# Nanobody variants against a Caudoviricetes minor tail protein

The target, a minor tail protein from Caudoviricetes: MNATTTSPAVTINALQVAATAFGWHAQSARFDSYYEETSYGFVRGAEKVVVIVNGSDVVTHYSWTDSASDSWTVAGENSDVPPSHLALVRLSQVD

The starting nanobody, numbered sequentially along its chain: QWQLVESGGGLVQAGGSLRLSCTASGFPVSRVLMGWYRQTAGNEREWVAFIGPGGITMYADSVKGRFTISRDNAKNTVYLQMNSLKPEDTAVYYCAAERLDGPKFYSYWGQGTPVTVSS

Modelled complex:
């Protein structure tokens, strides 16, 4: 996963900046003490993006849902495109 | 069909500057996430900078403060202004366009433009 390890600048802070810039409303972050992970949710209209960040500040999970079209996808650590990258692209797109 | 053509690479002395261009066809650069990557011999492709729809920019730590990504929508072109160049910036630079269509991810790449920074 060389692209995953060579794209460290796609952090939760970068995702939050993109979300604000493109009109997403951030939901309260939720920490899971058992897995030592934090969930971040972003909503825009019918769309919701969730990312999960581990204790080393690595984005390990991305999900997107669109209730208007009944579409969804998920990506984990083993996806061909890293979850942080997918989140960045989704949050930065205009409808 | 989506195509990207990079230009502007060359040989430059350390401390110098260079501007790379990436001209897109088949889609407007203003509507997709555009980026620059670079690759050195024997290594994986490394992200350098992104510019998103609406003009938000992001940079890798190794280039922050020295490189500037920008866009000219009328020319359908994305630029990478590279200042204070160092020998470690030597690489083939690639332009990329990235988007999602529903759940599916697409990426498109140019053929690359080589940059050599001599000490």
């Amino acid at each position: 996963m060389n692209a995953t390890t060579t794209s460290p600048a796609v952090t939760i802070n970068a995702l939050q900046v993109a979300a604000t810039a493109f009109g997403w409303h951030a939901q309260s972050a939720r920490f899971d003490s058992y897995y030592e992970e934090t969930s971040y949710g972003f909503v825009r209209g019918a769309e919701k993006v969730v990312v999960i960040v581990n204790g080393s500040d690595v984005v390990t999970h991305y999900s997107w849902t669109d209730s208007a079209s009944d579409s969804w996808t998920v990506a984990g650590e083993n996806s061909d495109v890293p979850p942080s990258h997918l989140a960045l692209v989704r949050l930065s797109q205009v409808d | 069909q989506w195509q990207l053509v990079e230009s502007g690479g060359g040989l430059v002395q350390a401390g110098g500057s260079l501007r790379l261009s990436c001209t897109a066809s088949g889609f407007p650069v203003s509507r997709v996430l555009m980026g620059w990557y670079r690759q050195t011999a024997g290594n994986e492709r490394e992200w350098v900078a992104f510019i998103g729809p609406g003009g938000i920019t992001m940079y890798a730590d190794s280039v922050k403060g020295r490189f500037t990504i920008s866009r000219d929508n009328a020319k359908n072109t994305v630029y990478l202004q590279m200042n204070s160049l160092k020998p470690e910036d030597t690489a083939v630079y690639y332009c990329a366009a990235e988007r999602l269509d529903g759940p599916k991810f697409y990426s498109y790449w140019g053929q690359g433009t080589p940059v050599t920074v001599s000490s």

All structures and binding effects described here are computed, not measured in a laboratory.

## R99K/L100K

In the binder's CDR3, R99 grazes target V89 and Q93, while L100 packs against target V89 and R90 and makes a backbone hydrogen bond to Q93. How does R99K/L100K affect complex formation?

Complex formation is predicted to be disfavoured, so the starting design remains the parent. No reliable pose emerges. A charge in place of leucine's nonpolar contact may be costly, but neither substitution is tested alone.

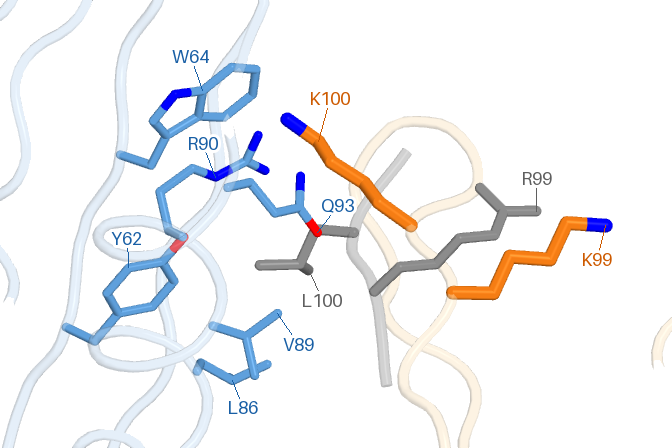
R99K/L100K laid onto the parent's pose near target V89, R90 and Q93, with old side chains gray, new ones orange and target residues blue. In every panel, a dashed line is a polar contact in that particular model; only those that persist from model to model count as bonds in the text.

## G54L/E98L

Binder G54 in CDR2 brushes target F22, and E98 in CDR3 hydrogen-bonds to target H85. Is G54L/E98L a better binder than the parent?

Yes, it is predicted to be better, and it becomes the parent. L54 rests against target F22 and L98 against V89. The pose shifts: binder Y37 now packs and hydrogen-bonds with target H85, binder W47 reaches target V10, and binder I56 leaves target V17. Added nonpolar contact from either leucine may explain the gain.

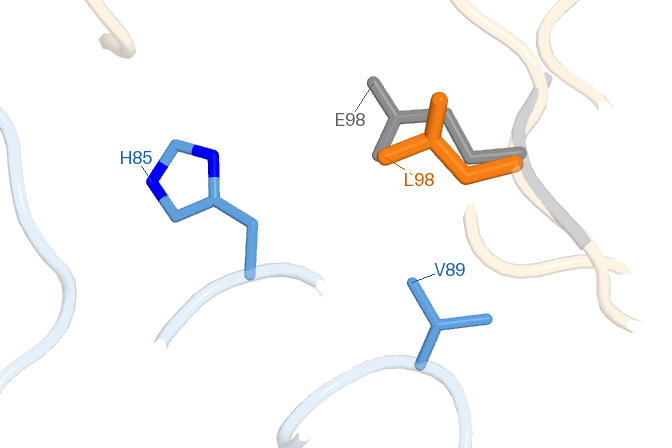
E98L with target H85 and V89.

## L54G/L100F/F105L

Binder L54 contacts target F22, binder L100 lies against target V89 and R90, and F105 in CDR3 covers target V81 and L86. Does L54G/L100F/F105L cost any binding?

No, predicted binding improves greatly, and this design becomes the parent. F100 keeps leucine's contacts and adds target Y62 and L86. L105 retains V81 and L86, G54 only skims F22, and binder Y37 loses target H85. The larger ring at 100 plausibly fills a hydrophobic patch, though its contribution is not isolated.

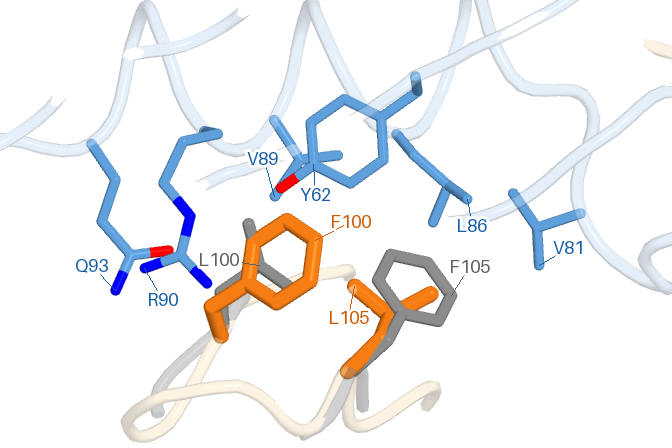
L100F and F105L with target Y62, V81, L86, V89 and R90.

## G54F/G102E

Binder G54 hardly reaches target F22, while G102 in CDR3 hydrogen-bonds through its backbone to target R90. Does binding rise after G54F/G102E?

No, computed binding falls sharply, and the parent stays. The variant has no dependable pose. The loop may need glycine's small size or flexibility at 102, although the bulky ring at 54 could also be responsible.

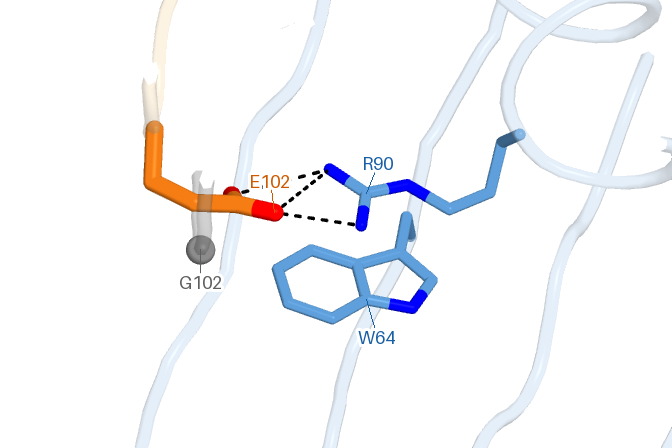
G102E with target W64 and R90.

## R31S/P103R

Binder R31 in CDR1 has no steady target contact, and P103 in CDR3 sits against target W64 and T73. Might R31S/P103R bind more poorly?

Yes, much poorer binding is expected, and the parent is kept. The complex cannot be modelled with confidence. Since only P103 has steady contacts to lose, exchanging its rigid ring for a long, charged chain is the likelier cause.

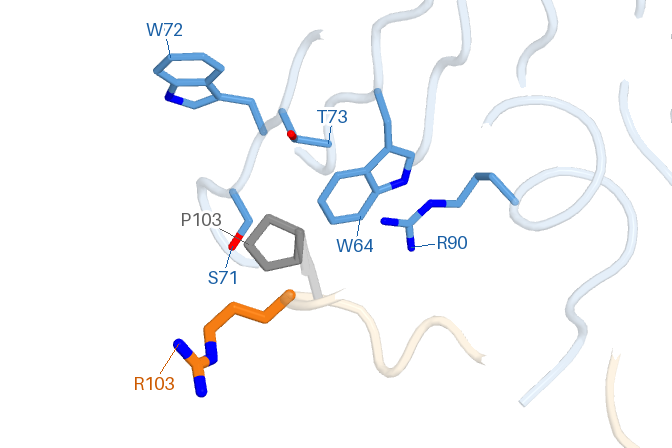
P103R laid onto the parent's pose near target W64, W72 and T73.

## L105F

Binder L105 packs against target V81 and L86. Should L105F be considered a downgrade?

No, it is a predicted upgrade and becomes the parent. The restored F105 keeps both contacts and adds target S79. Binder Y37 regains target H85, and binder P103 trades its packing for a backbone hydrogen bond to target T73. This lone substitution suggests that an aromatic ring covers the patch better than leucine.

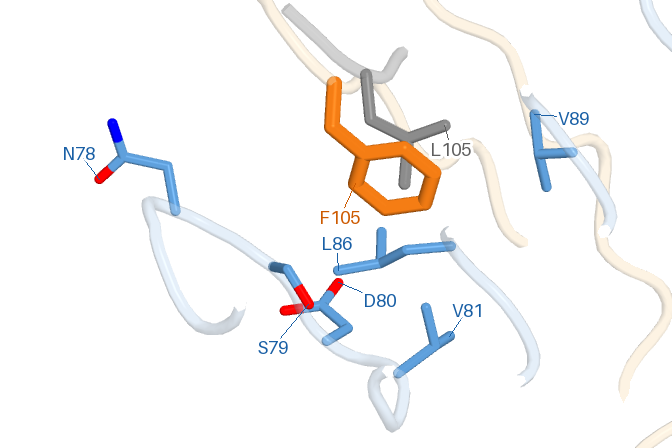
L105F with target S79, V81, L86 and V89.

## Y59R

Binder Y59 in CDR2 makes only glancing contact with target A9. What does Y59R do to complex formation?

It is predicted to leave complex formation essentially unaffected, and the parent stays. R59 finds no steady partner, so this position probably contributes little.

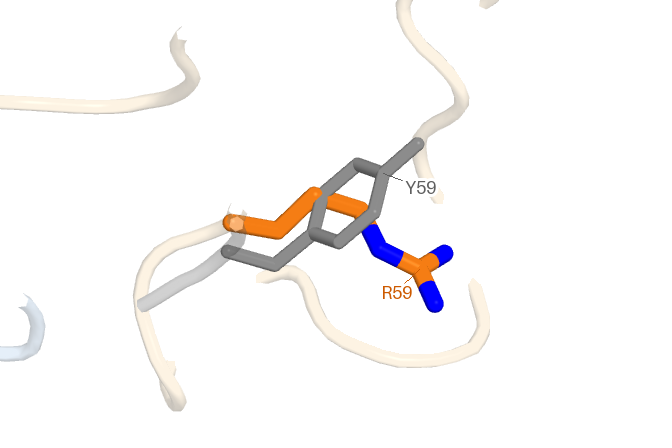
Y59R, with no target residue close enough to be drawn.

## R31Y/P103M

Binder R31 grazes target V94 and D95, and the backbone of binder P103 hydrogen-bonds to target T73. Does R31Y/P103M bind better than the parent?

No, it is predicted to be a far poorer binder and is set aside. No trustworthy pose is found. Methionine could make the same backbone bond, so proline's hold on the loop shape may be what is missing, though Y31 may share the blame.

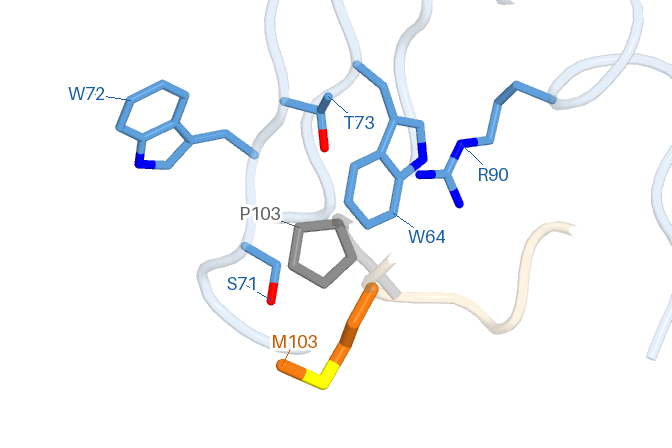
P103M laid onto the parent's pose near target W64, W72 and T73.

## G52L/K104E

Binder G52 in CDR2 has no steady target contact, and K104 in CDR3 only brushes target T73. Is any binding lost with G52L/K104E?

No, modelled binding improves, making this design the parent. L52 packs against target L88 and S92, E104 has no lasting contact, and binder R31 settles against target V94. Leucine probably fills space that glycine leaves empty, although the charge reversal at 104 could contribute.

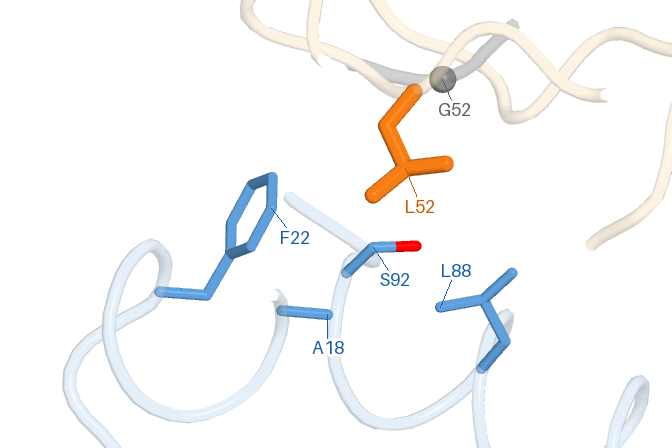
G52L with target A18, F22, L88 and S92.

## R31T/M58F/L98E

Binder R31 lies against target V94 and hydrogen-bonds to the D95 backbone. M58 in CDR2 contacts target A14 and L88, and binder L98 contacts target V89. Does R31T/M58F/L98E raise binding?

No, predicted binding falls, and the parent is retained. T31 loses arginine's contacts, while F58 keeps methionine's. E98 hydrogen-bonds to target H85 instead of packing against V89, and binder Y37 loses H85. The losses around 31 and 98 offer a plausible explanation.

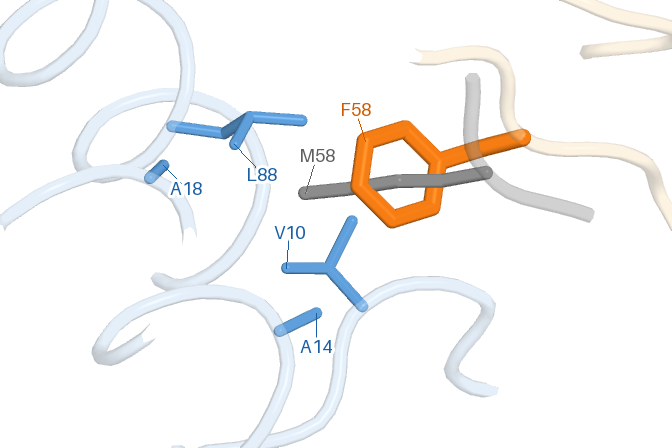
M58F with target V10, A14, A18 and L88.

## L98I/P103Y

Binder L98 touches target V89, and binder P103 makes its backbone bond to target T73. Would L98I/P103Y be expected to bind more poorly?

Yes, far poorer binding is expected, so the parent stays. I98 still contacts V89, but Y103 loses the bond and merely skims T73. Binder F100 leaves target Y62 and L86 for W64, suggesting that replacing proline rearranges CDR3, though isoleucine may play a part.

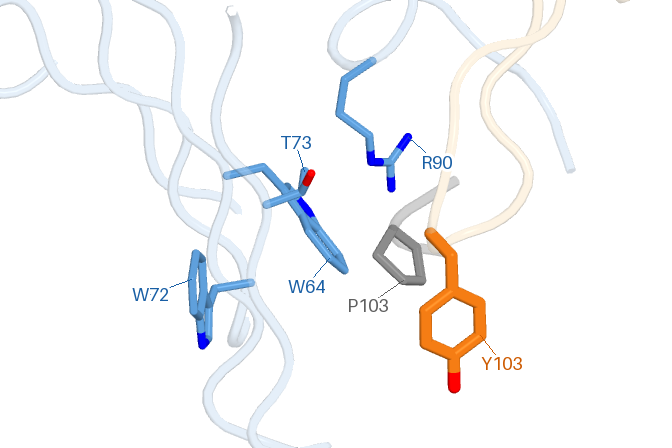
P103Y with target W64, W72, T73 and R90.

## R31K/L52K

Binder R31 engages target V94 and D95, while binder L52 rests against target L88 and S92. Is R31K/L52K a downgrade?

Yes, it is a large predicted downgrade and is not kept. No reliable pose results. Burying a charge beside target L88 is probably unfavourable, and K31 may not reproduce arginine's hydrogen bond.

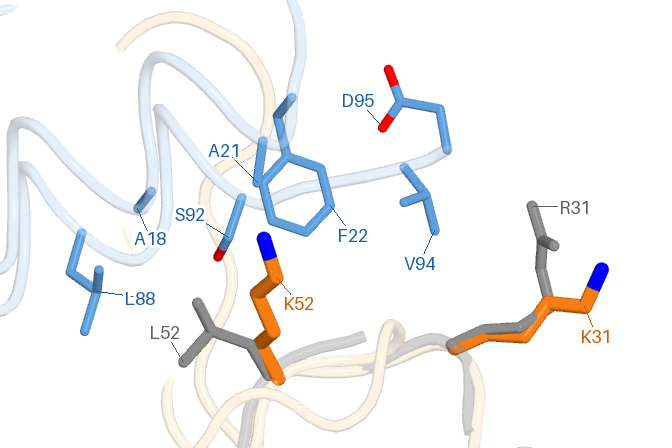
R31K/L52K laid onto the parent's pose near target L88, S92, V94 and D95.

## F50Y/R99I

Binder F50 in CDR2 packs against target V10, H85 and L88, and binder R99 lightly touches target V89 and Q93. How does complex formation respond to F50Y/R99I?

It is predicted to be about unchanged, and the parent stays. Y50 keeps H85 and L88, adds a hydrogen bond to H85 and loses V10. I99 packs against Q93, while binder Y37 loses target H85. Gains and losses may simply cancel.

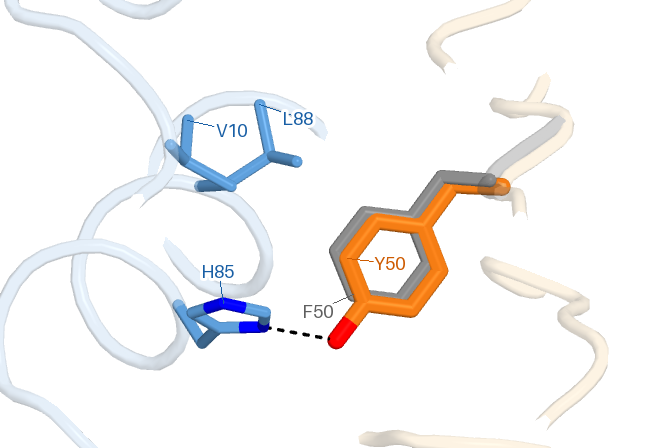
F50Y with target V10, H85 and L88.

## R31Q/L98I/F105R

Binder R31 contacts target V94 and D95, binder L98 meets target V89, and binder F105 covers target V81, L86 and V89. Is R31Q/L98I/F105R the better binder?

No, it is modelled as far poorer, and the parent is kept. Without a dependable pose the cause is uncertain, but a charged arginine seems ill suited to the nonpolar patch under 105.

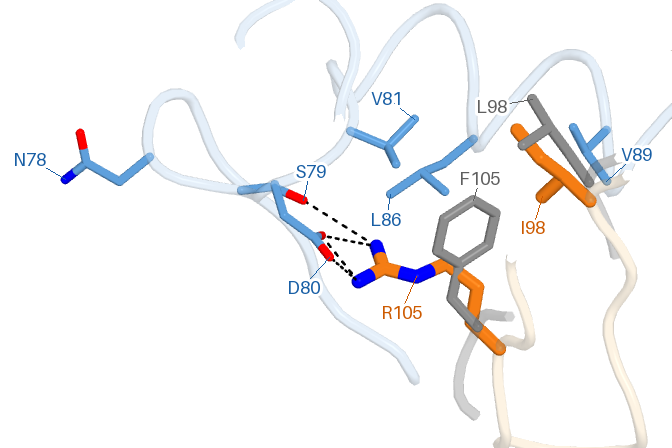
F105R and L98I with target D80, V81, L86 and V89.

## P28T/M58F/R99D

Binder P28 in CDR1 has no steady target contact, binder M58 touches target A14 and L88, and binder R99 grazes target V89 and Q93. Does P28T/M58F/R99D carry a cost in binding?

Yes, a large loss is predicted, and the parent stays. No convincing pose is found, and the parent's contacts do not explain so large a drop.

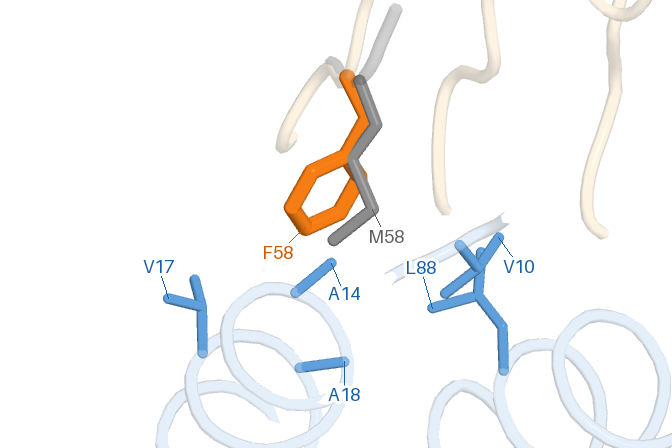
M58F with target V10, A14, V17, A18 and L88.

## R99S/F100N

Binder R99 brushes target V89 and Q93. Binder F100 packs against target Y62, L86, V89 and R90, with a backbone bond to Q93. Does binding rise after R99S/F100N?

No, predicted binding stays flat, and the parent is retained. N100 keeps R90 and the backbone bond, and both new side chains hydrogen-bond to target Q93. These polar contacts may offset the lost aromatic packing.

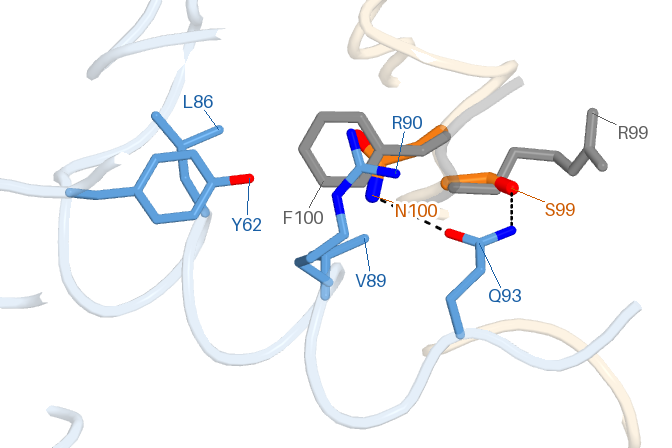
R99S/F100N with target Y62, L86, V89, R90 and Q93.

## What the target wants from a binder

The best design overall comes from the G52L/K104E step. It differs from the start by G52L/E98L/L100F/K104E and is predicted to bind far better.

Its sequence: QWQLVESGGGLVQAGGSLRLSCTASGFPVSRVLMGWYRQTAGNEREWVAFILPGGITMYADSVKGRFTISRDNAKNTVYLQMNSLKPEDTAVYYCAALRFDGPEFYSYWGQGTPVTVSS

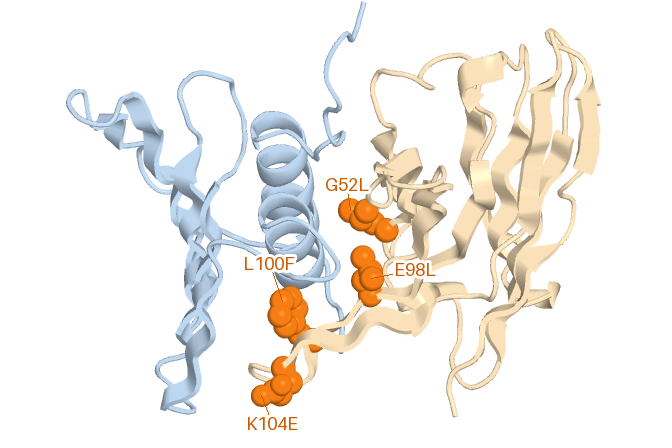
The whole final complex, with the target pale blue, the binder pale orange and side chains that differ from the start as orange spheres.

The predictions favour nonpolar coverage of the target helix bearing H85, L86, L88 and V89. The binder supplies it with leucines at 52 and 98 and phenylalanines at 100 and 105, supported by L33, F50 and M58. Only F105's benefit is shown by a lone substitution. In the framework, binder Y37 engages target H85, and binder W47 covers target P8 to V10.

They also favour keeping binder R31 against target V94 and D95, and G102 and P103 for backbone bonds to target R90 and T73. Every design replacing one of these fares worse, though always with other substitutions present.

Polar groups appear acceptable where they find hydrogen-bond partners, as in R99S/F100N, and binder position 59 tolerates arginine. The predictions argue against charges facing the nonpolar surface at binder 52, 98, 100 or 105, and against large side chains at 102 or 103.